A nanobody against a Sphingobium acetyltransferase family protein

Our target is a protein from Sphingobium in the GCN5-related N-acetyltransferase family, or possibly one domain of it. The site we are looking at takes in strands, a helical patch and several loops, including a stretch near the end of the chain.

Here is the target: MDELQNVRDNEGEGRYELEGEGGTAIATYDRRDGALVFTHTQVPKALEGQGIASRLIAGALADVREKGLKVVPLCGFVAGYLDRHPEDQDLLALDAPG

And here is the starting nanobody: QVQLVESGGGLVQPGGSLRLSCAASGFSLDDTVMGWFRQDPGKEREFVAALIWSYGITAYADSVKGRFTISRDNAKNTLYLQMNNPKPEDTAVYYCARGTFVLHYRRPEYYDYWGQGTQVTVSS

Predicted complex (target, then binder):
């Protein structure tokens, strides 16, 4: 819970960030009108195996929802996260047919 | 009533160029992901490129990045594939397809309408 609250939107660099012991996990995006296009997710090796990338994406999607934006998951990690979390698929720029 | 019609295929020399068109009719493309796929005889359909219509967002297979460009003309409900510097390996039947689920834009099983295909042959 507390670590989702530490996910920040670094708008100047076009990325969400989550700091941990030994580094910062990032999810890079390009802005389009009304949507964020996630292109790359990077987790420092020191933070691997701790679920930090999933927490980063969860926090990023929560922020996207608060801002009224949509998501295009060109990054495999973000796409995989959304595939496993149907409750967040309404954020997809084009979600599954009803 | 929904129809996708490819055109523009044919014979092209290596290093040349060719533009494929896909005319859509029978519905709005605003809420679609449109894709180009290709297929050799006896093989699975292979993802080439996709475009999320209303946003103009594009994605490409690694094998065509920098050489092929997917684009659209919204007024004509037409999708394009500009093929620059084609190689003999690009020889295939090219299909245009419509989907509504952006999460799996690379996977042909997530596309619900398909054109008949147009043959592209790159001379060896």
């Amino acid at each position: 819970m507390d670590e989702l609250q530490n996910v920040r939107d670094n708008e100047g660099e076009g990325r969400y960030e989550l700091e941990g012991e030994g580094g910062t996990a990032i999810a890079t995006y390009d802005r389009r009108d009304g949507a964020l296009v996630f292109t790359h997710t990077q987790v420092p090796k020191a933070l691997e195996g701790q679920g930090i990338a999933s927490r980063l994406i969860a926090g990023a999607l929560a922020d996207v929802r608060e801002k009224g934006l949509k998501v295009v998951p060109l990054c495999g990690f973000v796409a995989g996260y959304l595939d496993r979390h149907p409750e967040d698929q309404d954020l997809l720029a084009l979600d599954a047919p009803g | 009533q929904v129809q996708l019609v490819e055109s523009g295929g044919g014979l092209v020399q290596p290093g040349g160029s060719l533009r494929l068109s896909c005319a859509a009719s029978g519905f709005s493309l605003d809420d679609t992901v449109m894709g180009w796929f290709r297929q050799d005889p006896g093989k699975e359909r292979e993802f080439v490129a996709a475009l999320i219509w209303s946003y103009g967002i594009t994605a490409y297979a690694d094998s065509v990045k920098g050489r092929f460009t997917i684009s659209r003309d919204n007024a004509k409900n037409t999708l394009y594939l500009q093929m620059n510097n084609p190689k003999p390996e690009d020889t295939a039947v090219y299909y245009c397809a419509r989907g509504t689920f952006v999460l799996h834009y690379r996977r042909p099983e997530y596309y619900d309408y398909w054109g008949q295909g147009t043959q592209v042959t790159v001379s060896s």

Residues are numbered sequentially along each chain, not by an antibody scheme. All the structures are computed, and each change in binding is a prediction rather than a measurement.

At the start, the nanobody's CDR2 loop sets I52 against target V72, I57 against R32, V37 and V72, and Y55 against A35 and A93. CDR3 covers target L74, the helix from A79 to D83 and the loop around L94, with binder H104 hydrogen bonding to target D83. Edits are always to the binder, and each design is built on the best so far, which I call the template.

We begin in CDR3 with T100→V + F101→S. T100 brushes target residues L94 through P97, while F101 rests on L92, D95 and A96. Predicted binding is reduced. No reliable pose emerges, so we cannot tell whether losing the threonine hydroxyl, the aromatic ring or both is responsible.

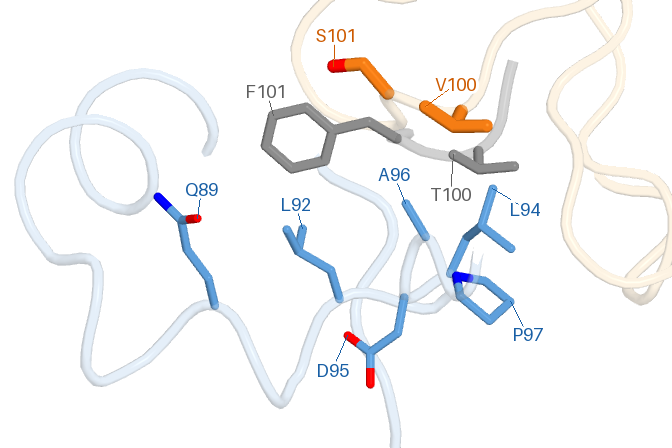
T100→V + F101→S, with old side chains in gray, new ones in orange, and target residues including L92, L94 and A96 in blue. These views use one predicted model apiece and draw its polar contacts as dashes; the text goes by what most predictions agree on, which may be fewer bonds.

Next is D31→G + Y105→M. D31, in CDR1, grazes target L94, and Y105, in CDR3, lies against L74. Computed binding goes down sharply, and the nanobody has no dependable placement. A more flexible CDR1 and the loss of a ring may together be too much for this template.

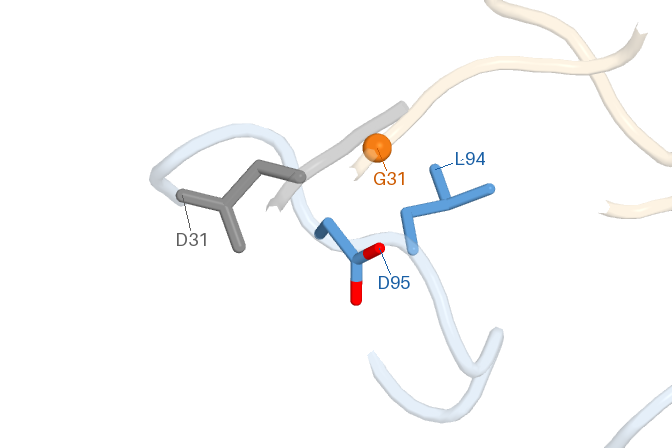
D31→G beside target L94 and D95.

The third design is D30→S + T58→D. D30, in CDR1, has no regular partner, and T58, in CDR2, just reaches target L74. Predicted binding is essentially unchanged. S30 also lacks a partner and D58 keeps the faint touch, as we might expect at the rim of an interface. We stay with the starting template.

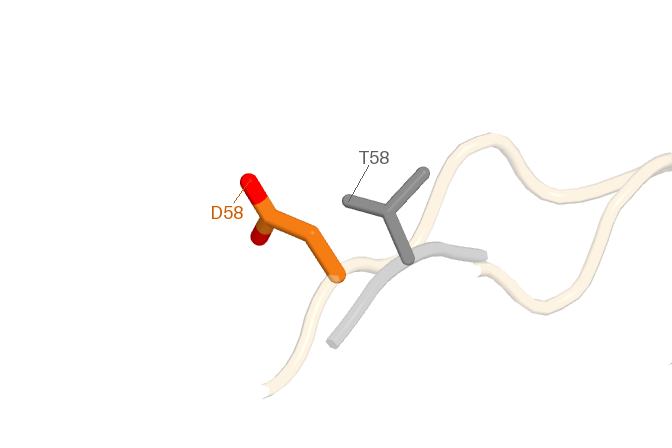
T58→D, with no target residue near enough to be drawn.

Now take D31→E + Y105→G, which lengthens the acid near target L94 and removes the side chain lying on L74. This is expected to be a much weaker binder. Its pose is uncertain, but glycine plausibly leaves L74 uncovered and loosens CDR3.

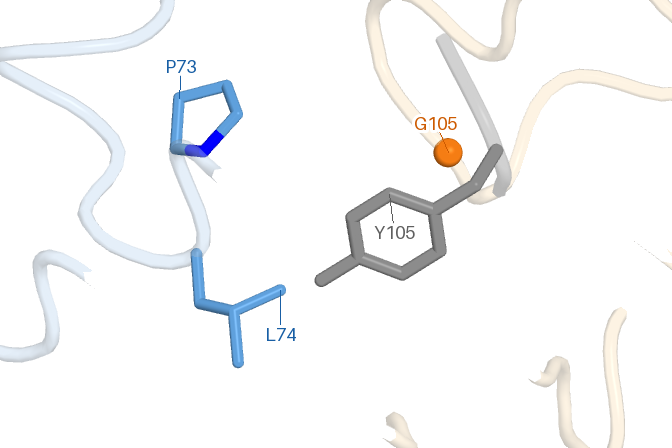
Y105→G, overlaid on the template's pose, with target P73 and L74.

With L103→A + Y105→D, we change the leucine nestled among target A79, L82, D83 and L92, along with the tyrosine on L74. The pair is predicted to be very harmful. There is no trustworthy complex to inspect, though alanine would fill less of the helical patch, and aspartate would put a charge beside a nonpolar leucine.

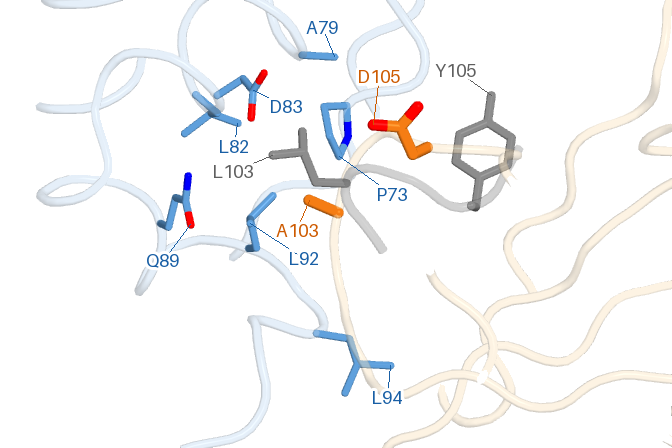
L103→A + Y105→D on the template's pose, with target residues including A79, L82, D83 and L92.

D31→F + T100→I puts hydrophobic side chains at two positions that lightly touch target L94, with T100 also skimming D95 through P97. Predicted binding is greatly reduced, and no clear pose is found. Perhaps there is too little room for the added bulk along this loop.

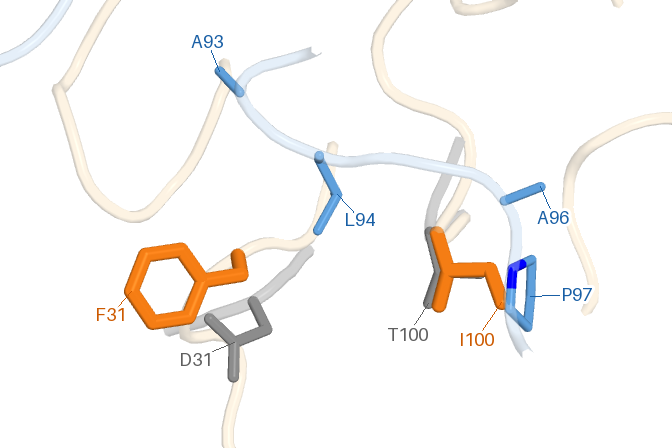
D31→F + T100→I on the template's pose, near target A93, L94, A96 and P97.

Then comes D31→M + G99→L. D31 has its glancing contact with target L94, and G99, in CDR3, has no consistent contact. Computed binding falls steeply, leaving the placement unresolved. Glycine can shape a loop without touching the target, so leucine may distort CDR3, though the methionine could also contribute.

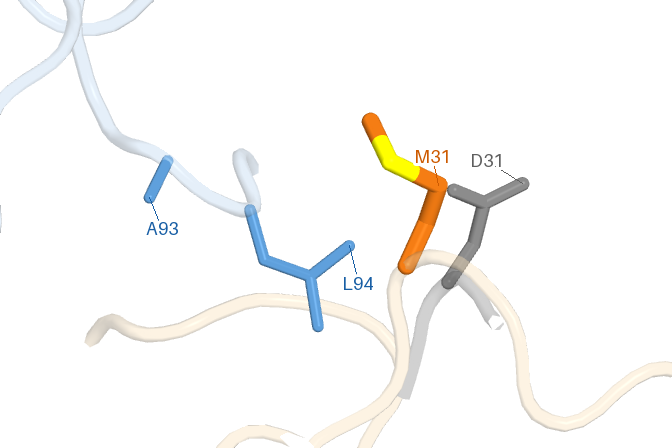
D31→M on the template's pose, beside target A93 and L94.

In A59→M + F101→V, a CDR2 alanine at the edge of target L74 grows, and the ring on L92, D95 and A96 gives way to a small branched side chain. We get a far weaker predicted binder, with no settled pose. Methionine might crowd L74, but the two effects cannot be separated.

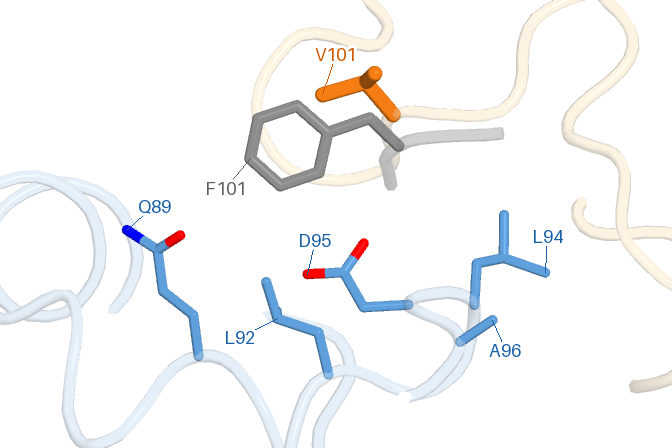
F101→V with target Q89, L92, L94, D95 and A96.

The ninth design recombines two familiar edits, D30→S + F101→S. D30 has no stable contact, while F101 sits on target L92, D95 and A96. Predicted binding is improved, and this becomes the template. S30 now grazes target L94 and D95, S101 has no lasting contact, and binder V102 loses its backbone hydrogen bond to L94. Meanwhile, binder S54 gains hydrogen bonds to the backbone of target L94 and A96, and binder D31 comes near the like charge of D95. Removing the ring may let the target loop settle toward CDR2. Since F101→S also appears in our first design, its effect seems to depend on the accompanying edit.

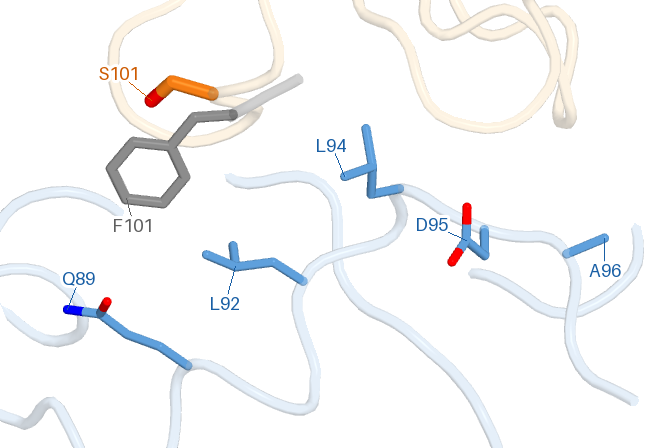
F101→S with target Q89, L92, L94, D95 and A96.

From there we try S30→D + G31 in place of the aspartate, that is, S30→D + D31→G. S30 skims target L94 and D95, and D31 is the acid near D95. Computed binding goes down a long way, with no convincing pose. Restoring an acid at position 30 may simply move the repulsion along by one residue.

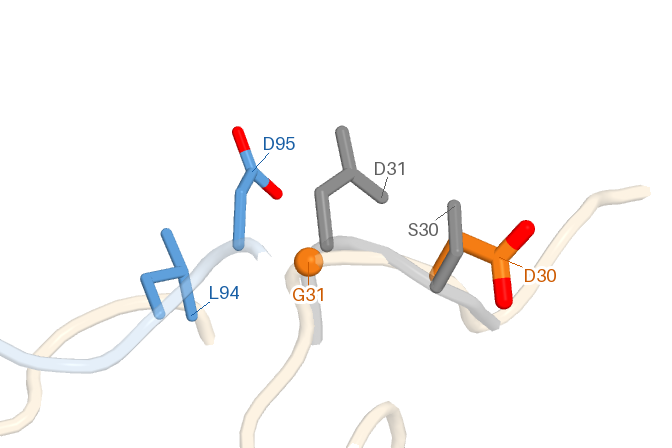
S30→D + D31→G on the template's pose, beside target L94 and D95.

Consider S54→D + T100→D. S54 leans on target A96 and hydrogen bonds to the backbone of L94 and A96, while T100 just meets L94. These edits are predicted to be severely harmful. The pose is unreliable, but aspartate cannot donate a hydrogen bond as serine's hydroxyl does, and two new acids probably sit poorly near target D95.

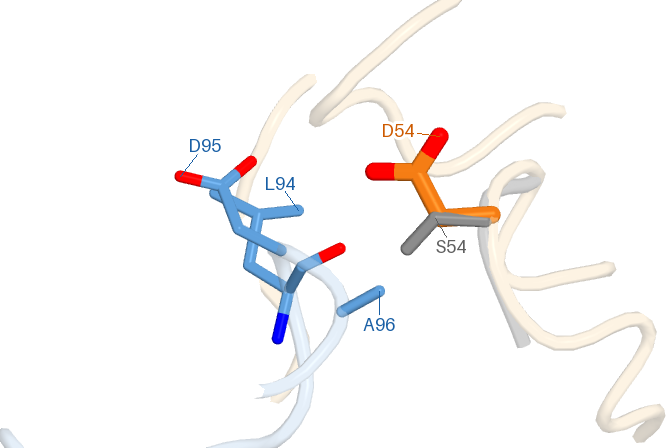
S54→D on the template's pose, with target L94, D95 and A96.

Next, D31→G + T58→D changes the acid near target D95 and the threonine brushing L74. Computed binding goes up, and both edits join the template. G31 lightly touches target L94 and D95, and D58 still brushes L74. Binder S54 loses both hydrogen bonds to the target backbone, and binder Y55 loses a contact with P97. Relief of charge repulsion may outweigh those losses, since position 30 is now serine, whereas both earlier designs with G31 have aspartate there. D58 may contribute too.

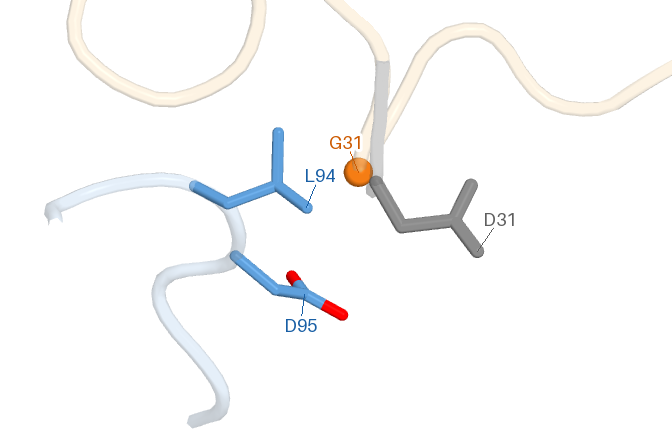
D31→G next to target L94 and D95.

We move to G56→Q + V102→M. The backbone of G56 hydrogen bonds to target R32, and V102 fits against L92 and L94. Predicted binding is much reduced, and the complex is poorly defined. Methionine may be too long for the valine's space, or glutamine may strain the CDR2 turn.

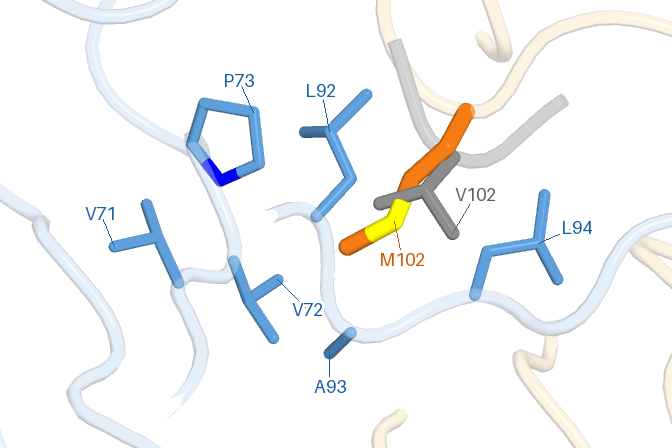
V102→M among target residues including V72, L92 and L94.

Y55→H + V102→F alters the same valine on target L92 and L94, plus a tyrosine that now spans A35 and A93 through A96. The result is expected to bind far more weakly. Without a firm pose, we can only suggest that histidine covers less of the loop while phenylalanine overfills the space by the leucines.

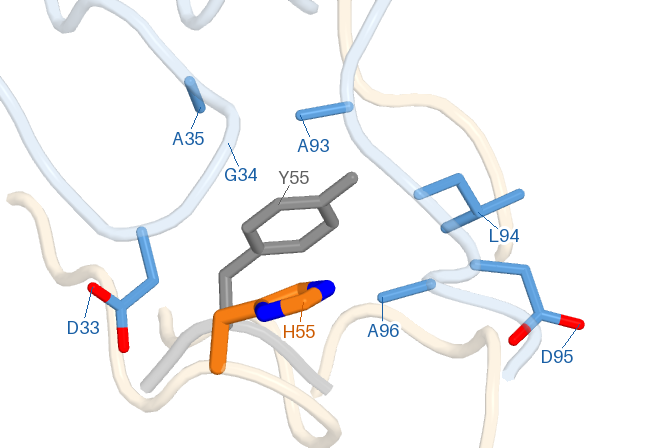
Y55→H on the template's pose, with target residues including A35 and A93 through A96.

Now we have G31→R + Y105→A. G31 is in slight contact with target L94 and D95, and Y105 still rests on L74. Computed binding drops heavily, with no secure placement. Any attraction between arginine and D95 is apparently insufficient: its bulk may not fit, or alanine may be too short to cover L74.

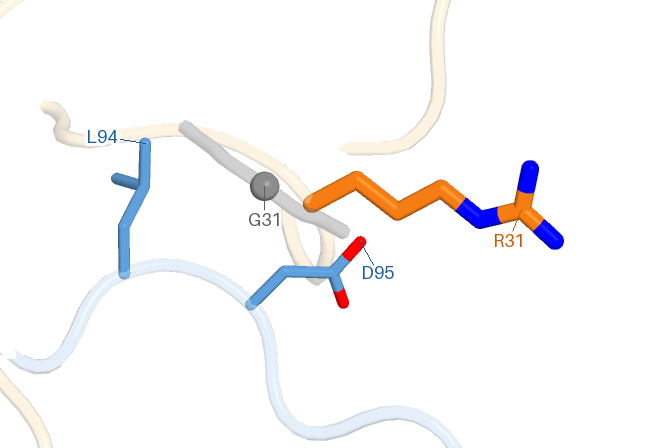
G31→R on the template's pose, near target L94 and D95.

G56→N + Y105→M replaces the glycine whose backbone bonds to target R32 and the tyrosine on L74. The pair is predicted to be helpful, and we carry both forward. N56 has no persistent contact, and M105 only grazes target V72 and L74, so the contacts do not explain the gain. Asparagine often suits turns otherwise occupied by glycine, which may matter here. Notice that G31 and M105, strongly unfavorable together in our second design, now coexist in the template.

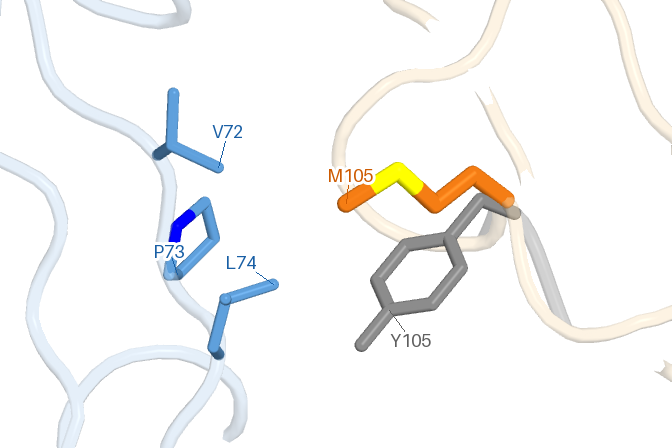
Y105→M with target V72, P73 and L74.

Take S54→R + Y55→L. S54 lies against target A96, while Y55 contacts A35, K70 and A93 through A96 and hydrogen bonds to the backbone of D95. Predicted binding is sharply reduced. R54 finds no stable partner, and L55 merely skims target D33, V72 and A93. Binder V102 loses its contact with L92, although binder H104 regains a hydrogen bond to D83. Leucine seems unable to replace the broad ring, and arginine may add to the disruption.

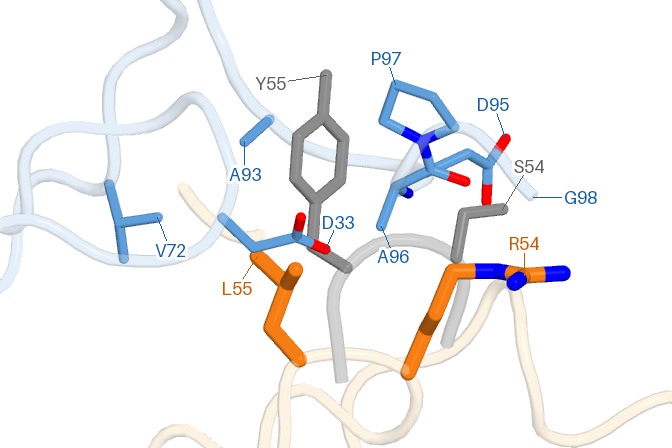
S54→R + Y55→L with target residues including D33, V72, A93 and A96.

With S54→D + Y55→F, the serine on target A96 becomes an acid, and the tyrosine bonded to the D95 backbone keeps its ring but loses its hydroxyl. This is expected to be a much weaker binder. F55 holds on to target A35, K70 and A93, but the hydrogen bond and the packing on L94 through A96 are gone, and D54 only brushes L94 and D95. The hydroxyl probably helps secure that loop, though repulsion between D54 and target D95 could also explain the loss.

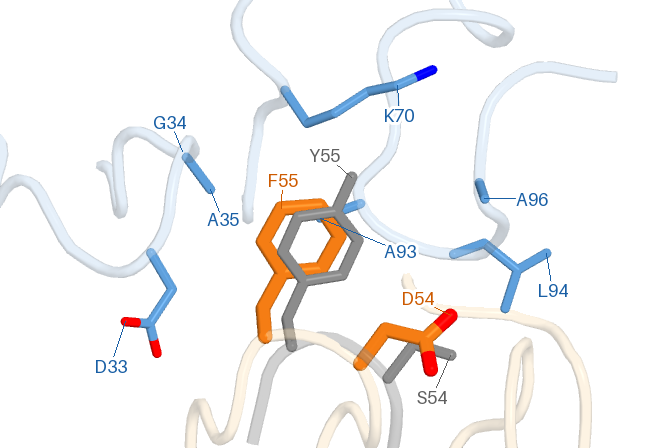
S54→D + Y55→F with target residues including A35, K70, A93 and L94.

The best design overall is therefore the sixteenth, carrying D30→S + D31→G + G56→N + T58→D + F101→S + Y105→M. Its predicted binding is far better than the starting nanobody's, and its interface is modelled with confidence.

Here is its sequence: QVQLVESGGGLVQPGGSLRLSCAASGFSLSGTVMGWFRQDPGKEREFVAALIWSYNIDAYADSVKGRFTISRDNAKNTLYLQMNNPKPEDTAVYYCARGTSVLHMRRPEYYDYWGQGTQVTVSS

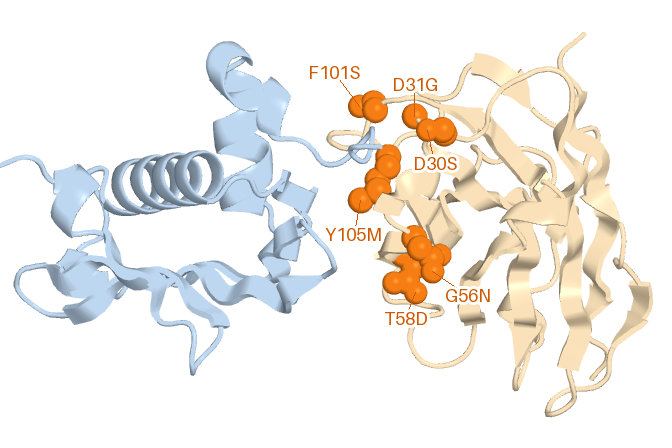
The whole final complex, with the target in pale blue, the binder in pale orange and side chains that differ from the start as orange spheres.

So what does this target want? The predictions favor a largely hydrophobic interface shared by CDR2 and CDR3. Binder I52 and I57 cover the strand surface around target V72, A59 meets L74, and D58 forms a salt bridge with R32. A tyrosine at binder position 55 offers both a broad ring and a hydrogen bond to the target's D95 backbone, with a small, neutral S54 beside it on A96. In CDR3, a compact V102 fits target V72, L92 and L94, and L103 covers A79, L82 and D83 on the helix.

Around that core, the predictions favor small, uncharged residues at binder positions 30, 31 and 101, and a sizeable, mostly nonpolar one such as methionine or tyrosine at 105. They argue against acids facing target D95, extra bulk at binder positions 31, 54, 59, 99 or 102, replacing T100 or Y55, and shortening L103. Because every edit comes with a partner, these are preferences inferred from combinations, and the same edit can fare differently on another template.